# Mutating a nanobody against a Deinococcus YopX domain protein

## The starting design and how it sits

The starting design is a 115-residue nanobody (VHH) set against strands and loops of a YopX protein domain-containing protein from Deinococcus.

Target sequence: MGTFDILVIPQRCEQCRNIVENRYQFKYGTPWQKEFSLGDDVNWEGNPIRWNGRPIPGLIVADAEIEPYPDCKFEYESSVIYIDNGKFIGAGRNSGRFQFGQDDYALPIESYRPLQFEEATQGVSE

Starting binder sequence: QVQLQESGGGLVQPGGSLRLSCAASGSGFSSYVLGWYRQPPGKQREWVATILPPGTTFYADSVKGRFAISRDNAKNTVYLQMNDLKPEDTAVYYCNARHNGDSSWGQGTQVTVSS

Structure prediction before any mutation:
Amino acid sequence: MGTFDILVIPQRCEQCRNIVENRYQFKYGTPWQKEFSLGDDVNWEGNPIRWNGRPIPGLIVADAEIEPYPDCKFEYESSVIYIDNGKFIGAGRNSGRFQFGQDDYALPIESYRPLQFEEATQGVSE
Amino acid sequence: QVQLQESGGGLVQPGGSLRLSCAASGSGFSSYVLGWYRQPPGKQREWVATILPPGTTFYADSVKGRFAISRDNAKNTVYLQMNDLKPEDTAVYYCNARHNGDSSWGQGTQVTVSS
């Protein structure tokens, strides 16, 4: 199954240091090549035979792969998406912390430290 | 699917200001993640700014401090206030709305900053 969804998140690029719109491909849920944002629900609609995994309550990480940013081509070796009770709350580099088996699309975790958004959210108010 | 219509583009001198508007049809606007993107002449579309439903904002570094994204949920409208405009801001500007996997785009509005 090559079908995936995309989580779209503004983040500071580790290589070029620009704030960019990162795109993380993932398969947890019912992928239909749709684009999700922070706060959205994981999609479990459709035929359950097409489900990747099952809804896992609580705080979890899903296996993911970042798309290269076009101008910088930066990418992680592997990535994860953080999900809290079915809602997307973040994403980043795996850094070897999480091991996904062949059929493990997501794993429960005990804690997540959110990305630092303060610099990205301090825009000009007009 | 939500339908989006941008307005407010035009020709402006360097250092000038414009305010773009994007009106959305349908219900549920207050739950949308809204963004502005732009496509400069001969270049790929690039992200400009995002506003989340709670009001948190994000900006590309090239526009931070000059542009401000805002939303008016009562009018189903997202805005981009553009100040201190530069020739490199010349582009077609698009608004985007996302909700739970659904994504919609406007048709775009031209902004031209004469050098």

All structures and binding outcomes here are computational estimates, and none has been measured. Residues are numbered sequentially along each chain, without an antibody numbering scheme.

In the binder's framework, Trp47 lies against target Pro10, Ile19, Val20 and Glu21, Tyr37 hydrogen-bonds to target Glu21, and Asp61 rests on target Asn18 and Ile19. Val33 in CDR1 meets target Ser37, while Thr50 and Phe58 in CDR2 touch target Pro10.

In CDR3, Arg98 lies along target Val8 and Glu35 and forms a salt bridge with target Glu21. Binder Asn100 hydrogen-bonds to the target loop at Asp40 and Asp41, and binder Asp102 pairs with target Lys34.

Each step mutates the parent, meaning the best design so far.

## Step 1: Isoleucine in place of Asn100

Introducing isoleucine in place of Asn100 is predicted to lower binding sharply. The asparagine hydrogen-bonds to the backbone of target Asp41, which a hydrocarbon side chain cannot do. That loss is a plausible cause, though the variant cannot be placed reliably on the target. Asn100 stays.

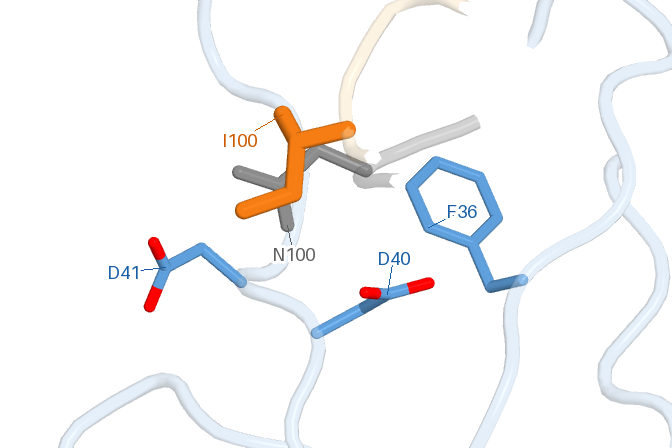
Isoleucine (orange) in place of Asn100 (gray), overlaid on the parent's pose, with target Phe36, Asp40 and Asp41 in blue. Only one of the repeated predictions is pictured each time, with dashes for its possible hydrogen bonds; the text follows the consensus of the predictions, so the two can differ.

## Step 2: Asparagine in place of Gly101

What asparagine in place of Gly101 does is greatly reduce predicted binding. The glycine just brushes target Lys34, Glu35, Phe36 and Asp40, and the variant has no dependable pose. This spot may need glycine's small size or backbone freedom, and the parent is retained.

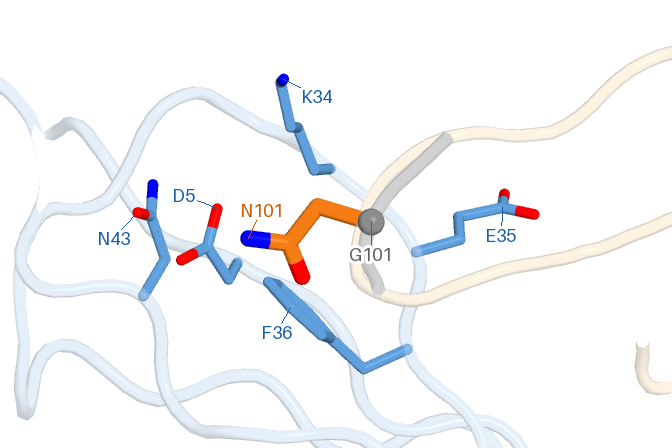
Asparagine in place of Gly101, overlaid on the parent's pose near target Lys34, Glu35 and Phe36.

## Step 3: Threonine in place of Ser103

With threonine in place of Ser103, predicted binding improves. Either residue only grazes target Glu35. Elsewhere, binder Asp102 loses its salt bridge to target Lys34, and binder Arg98 comes near the similarly charged target Arg23. These changes do not explain the gain, but Thr103 is carried forward.

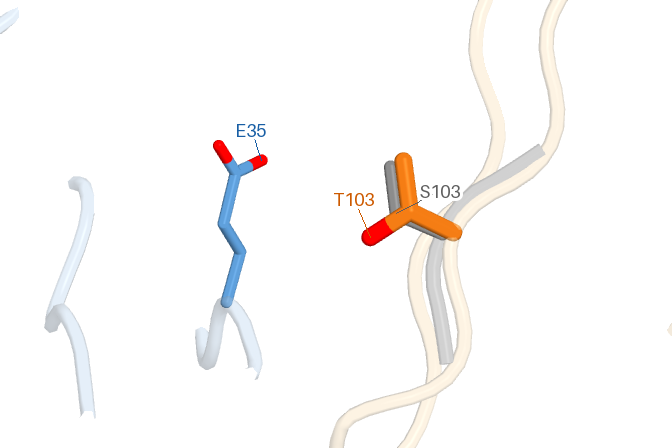
Threonine in place of Ser103, beside target Glu35.

## Step 4: Isoleucine in place of Thr50

In this model, isoleucine in place of Thr50 appears to leave the nanobody worse at binding. Both side chains rest on target Pro10. Binder Phe58 picks up target Gln122, binder Asp61 loses target Asn18, and binder Arg98 moves away from target Arg23. The larger, less polar residue may disturb how the surrounding surface settles. Thr50 stays.

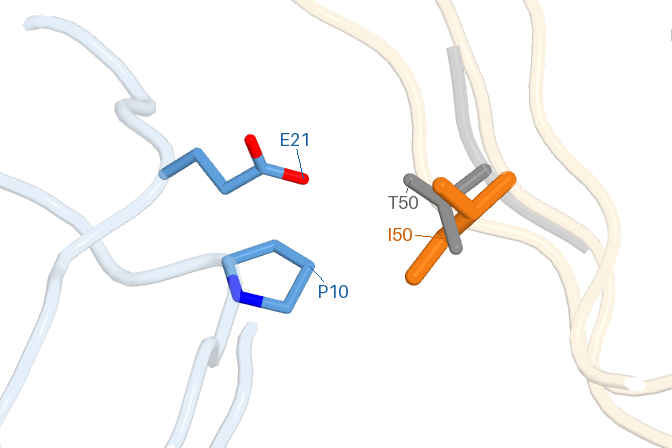
Isoleucine in place of Thr50, with target Pro10 and Glu21.

## Step 5: Lysine in place of Ser31

Judged against the parent, lysine in place of Ser31 confers improved predicted binding. Neither residue holds a lasting contact with the target, so the effect is probably indirect. The pose shifts, and binder Arg98 now lies against target Phe36, hydrogen-bonds to target Ser37 and is clear of target Arg23. Lys31 joins Thr103 in the parent.

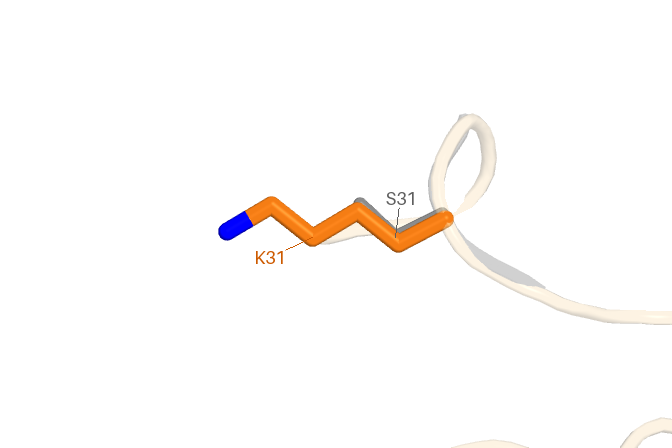
Lysine in place of Ser31, with no target residue near enough to draw.

## Step 6: Tyrosine in place of Phe58

Introducing tyrosine in place of Phe58 is expected to leave binding about the same. The ring keeps its contact with target Pro10 and, in a shifted pose, also reaches target Phe117. Either aromatic ring seems adequate against the proline, and Phe58 remains.

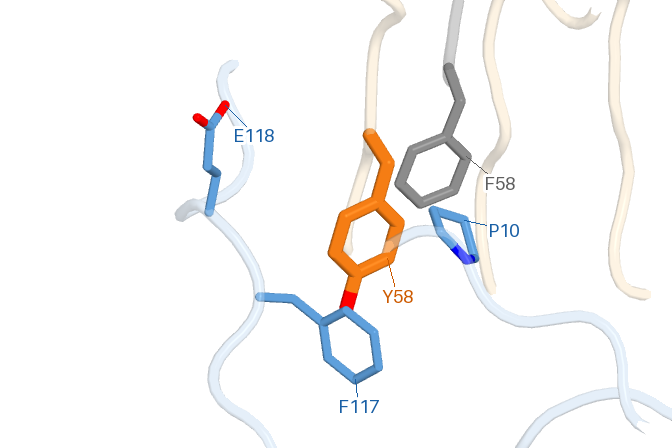
Tyrosine in place of Phe58, with target Pro10, Phe117 and Glu118.

## Step 7: Asparagine in place of His99

What asparagine in place of His99 does is cut predicted binding severely. Both residues make only glancing contact with target Asp40, but neighbouring binder Asn100 loses a hydrogen bond to target Asp41. The histidine may help shape CDR3 so that this bond can form. His99 is kept.

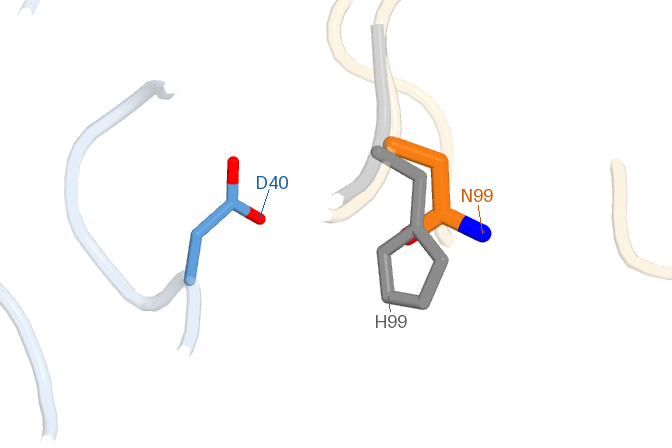
Asparagine in place of His99, near target Asp40.

## Step 8: Serine in place of Arg98

With serine in place of Arg98, modelled binding suffers badly. In this parent, the arginine lies across target Val8, Glu35 and Phe36, with a salt bridge to Glu35 and a hydrogen bond to target Ser37. Serine has neither the reach nor the charge for this role. The binder adopts a different pose, with Ser98 hydrogen-bonded to target Arg97, suggesting that the arginine anchors the interface. The parent stands.

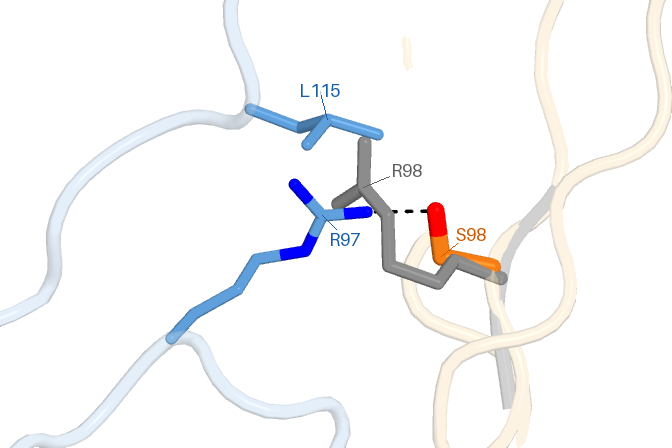
Serine in place of Arg98, with the parent overlaid on the new pose near target Arg97 and Leu115.

## Step 9: Phenylalanine in place of Asn100

In this model, phenylalanine in place of Asn100 appears to make binding far worse. The asparagine hydrogen-bonds to target Asp40 and Asp41, whereas no trustworthy pose emerges for the variant. A bulky nonpolar ring is probably a poor partner for this acidic loop, and the mutation is dropped.

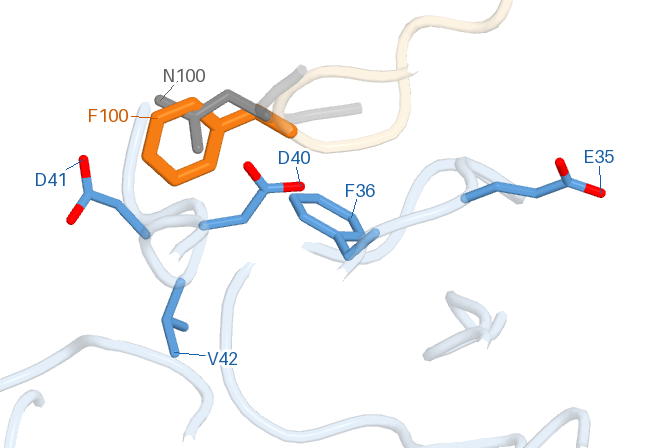
Phenylalanine in place of Asn100, overlaid on the parent's pose near target Phe36, Asp40 and Asp41.

## Step 10: Threonine in place of Val33

Compared with the parent, threonine in place of Val33 confers better predicted binding. Both sit against target Ser37, and threonine keeps valine's branched shape while offering a hydroxyl that may suit this polar neighbour. Binder Gly101 also gains a backbone-to-backbone hydrogen bond with target Glu35, which could secure CDR3 against that strand. Thr33 is carried forward with Lys31 and Thr103.

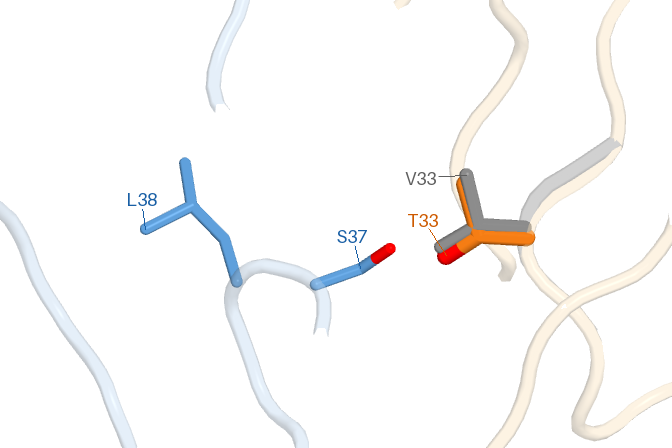
Threonine in place of Val33, with target Ser37 and Leu38.

## Step 11: Proline in place of Arg98

Introducing proline in place of Arg98 is predicted to lower binding steeply. Proline cannot reproduce the salt bridge to target Glu35 or the hydrogen bond to target Ser37, and it constrains the backbone. With no reliable pose for the variant, these possible causes cannot be separated. Arg98 stays.

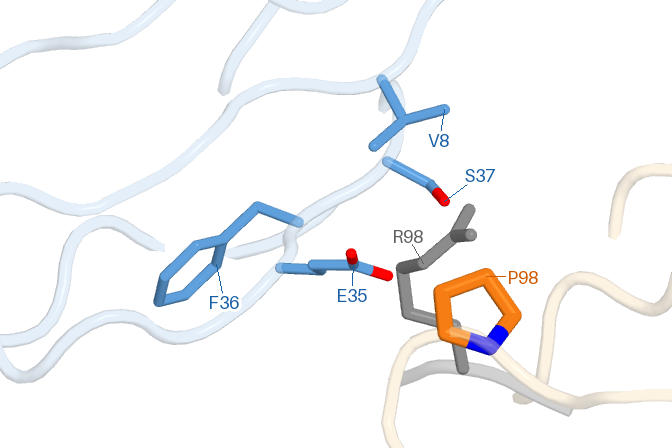
Proline in place of Arg98, overlaid on the parent's pose with target Val8, Glu35, Phe36 and Ser37.

## Step 12: Valine in place of Asn100

What valine in place of Asn100 does is reduce computed binding by a wide margin. Valine keeps the backbone hydrogen bond to target Asp40 and touches target Phe36, but the asparagine's hydrogen bonds to target Asp41 disappear. Together with isoleucine and phenylalanine, this suggests that nonpolar contact cannot replace the amide's bonding. The parent is unchanged.

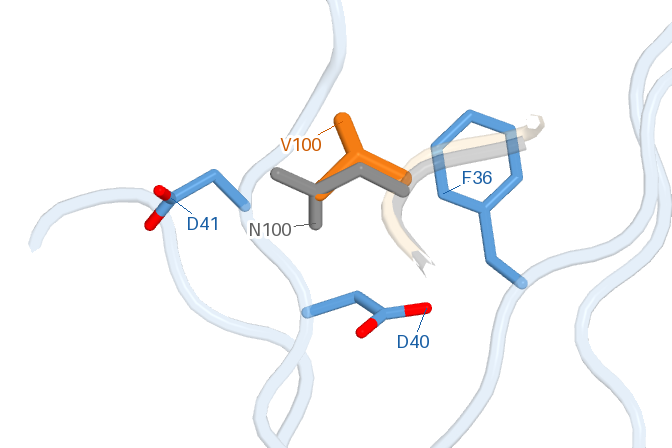
Valine in place of Asn100, with target Phe36, Asp40 and Asp41.

## Step 13: Tyrosine in place of Phe58, alongside Thr33

As for tyrosine in place of Phe58 in this newer parent, predicted binding is essentially unaffected. The ring again adds target Phe117 to its contact with target Pro10, and binder Leu52 now meets target Leu38. Extra contact need not make a better design, and Phe58 is retained.

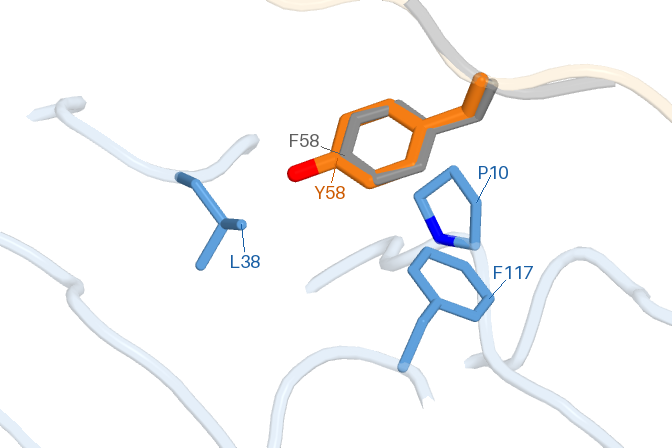
Tyrosine in place of Phe58, with target Pro10, Leu38 and Phe117.

## Step 14: Tyrosine in place of Thr33

In this model, tyrosine in place of Thr33 appears to leave the nanobody much worse at binding. Tyrosine still touches target Ser37 and extends to target Leu38, hydrogen-bonding to its backbone. However, the pose shifts: binder Arg98 gains a salt bridge to target Glu21 but leaves target Phe36, and binder Gly101 loses its bond to target Glu35. The large ring seems to unseat CDR3. Thr33 stays.

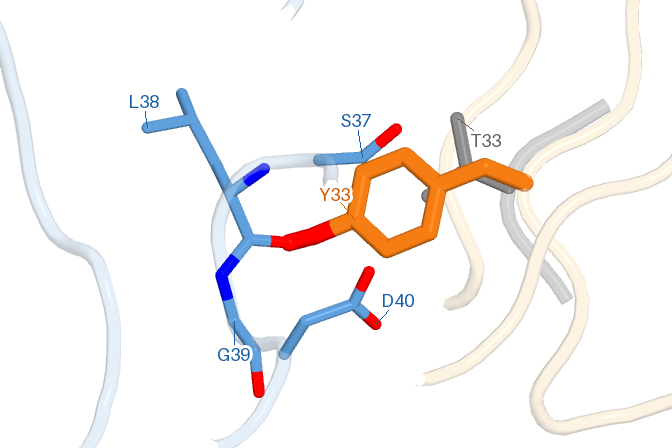
Tyrosine in place of Thr33, with target Ser37, Leu38, Gly39 and Asp40.

## Step 15: Lysine in place of Gly101

Judged against the parent, lysine in place of Gly101 confers greatly diminished predicted binding. Lysine reaches target Lys34 and Phe36 and forms a salt bridge with target Glu45. In exchange, the backbone bond to target Glu35 goes, as does a hydrogen bond from binder Asn100 to target Asp41. As with asparagine here, a side chain may keep the loop from sitting close. Gly101 is kept.

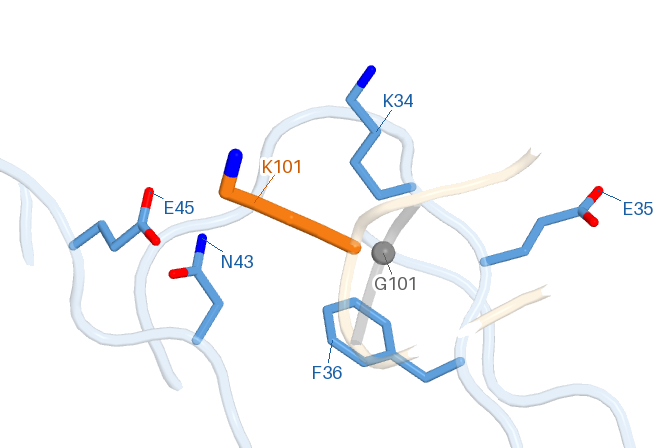
Lysine in place of Gly101, near target Lys34, Glu35, Phe36 and Glu45.

## Step 16: Serine in place of Arg98, alongside Thr33

Introducing serine in place of Arg98 in this parent is predicted to lower binding. Serine preserves a hydrogen bond to target Ser37 but gives up target Val8, Phe36 and the Glu35 salt bridge. As the pose shifts, binder Leu52 gains target Leu38, while binder Asp61 loses target Asn18 and binder Gly101 its bond to target Glu35. The penalty is milder than in step 8, perhaps because the binder stays nearer its original position. Arg98 remains.

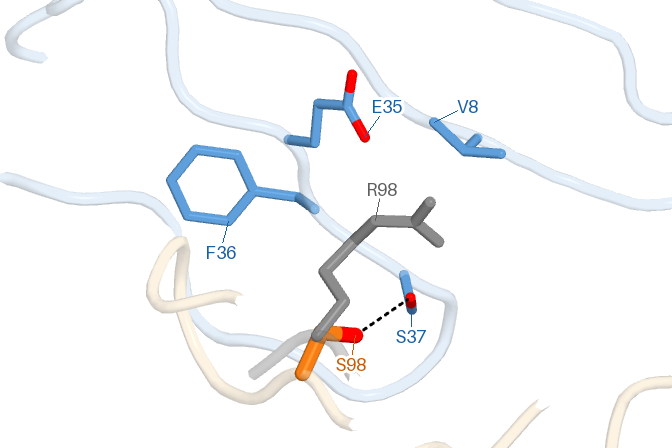
Serine in place of Arg98, with target Val8, Glu35, Phe36 and Ser37.

## Step 17: Lysine in place of Arg98

What lysine in place of Arg98 does, basically, is leave predicted binding as it was. Lysine keeps the contact and salt bridge with target Glu35 while losing target Val8, Phe36 and Ser37, and binder Leu52 gains target Leu38. Set beside serine and proline, this suggests that a long, positive side chain is what matters most here. The parent keeps its arginine.

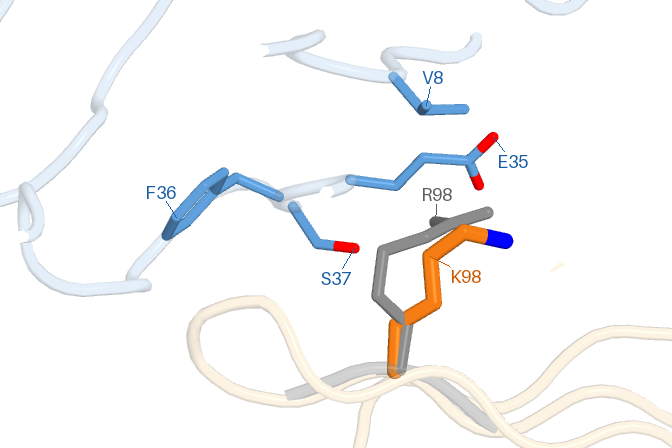
Lysine in place of Arg98, with target Val8, Glu35, Phe36 and Ser37.

## The resulting design

The best design carries lysine in place of Ser31, threonine in place of Val33 and threonine in place of Ser103. It is predicted to bind far better than the starting design, and its interface is modelled with confidence.

Final binder sequence: QVQLQESGGGLVQPGGSLRLSCAASGSGFSKYTLGWYRQPPGKQREWVATILPPGTTFYADSVKGRFAISRDNAKNTVYLQMNDLKPEDTAVYYCNARHNGDTSWGQGTQVTVSS

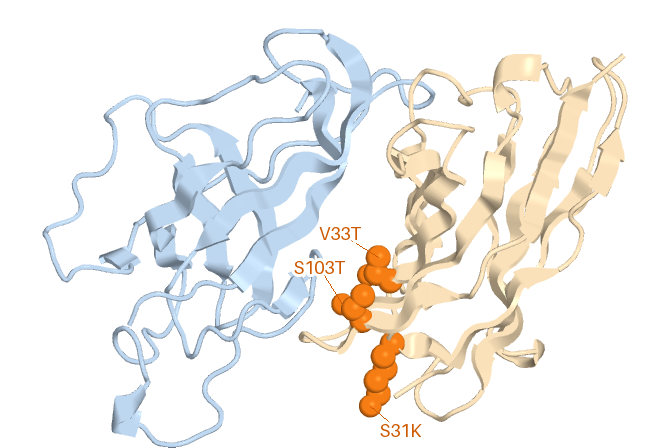
The whole final complex, with the target pale blue, the binder pale orange, and binder Lys31, Thr33 and Thr103 side chains as orange spheres.

## What this target wants from a binder

The predictions favor a CDR3 fitted closely to the target's acidic stretch from Glu35 to Asp41. On the binder, that means arginine or lysine at 98 for the salt bridge, asparagine at 100 for hydrogen bonding, glycine at 101 for a close backbone approach, and histidine at 99, apparently as support.

Binder Tyr37, Trp47 and Asp61, never varied here, cover the target strand from Asn18 to Glu21. Against target Pro10, phenylalanine and tyrosine serve about equally at binder position 58, while threonine is favored over isoleucine at 50. The predicted gains come from a small polar threonine at 33 and from Lys31 and Thr103, which hardly meet the target themselves.

The predictions argue against nonpolar residues at binder position 100, added side chains at 101, serine or proline at 98, and a bulky ring at 33, even when such changes bring new contacts of their own.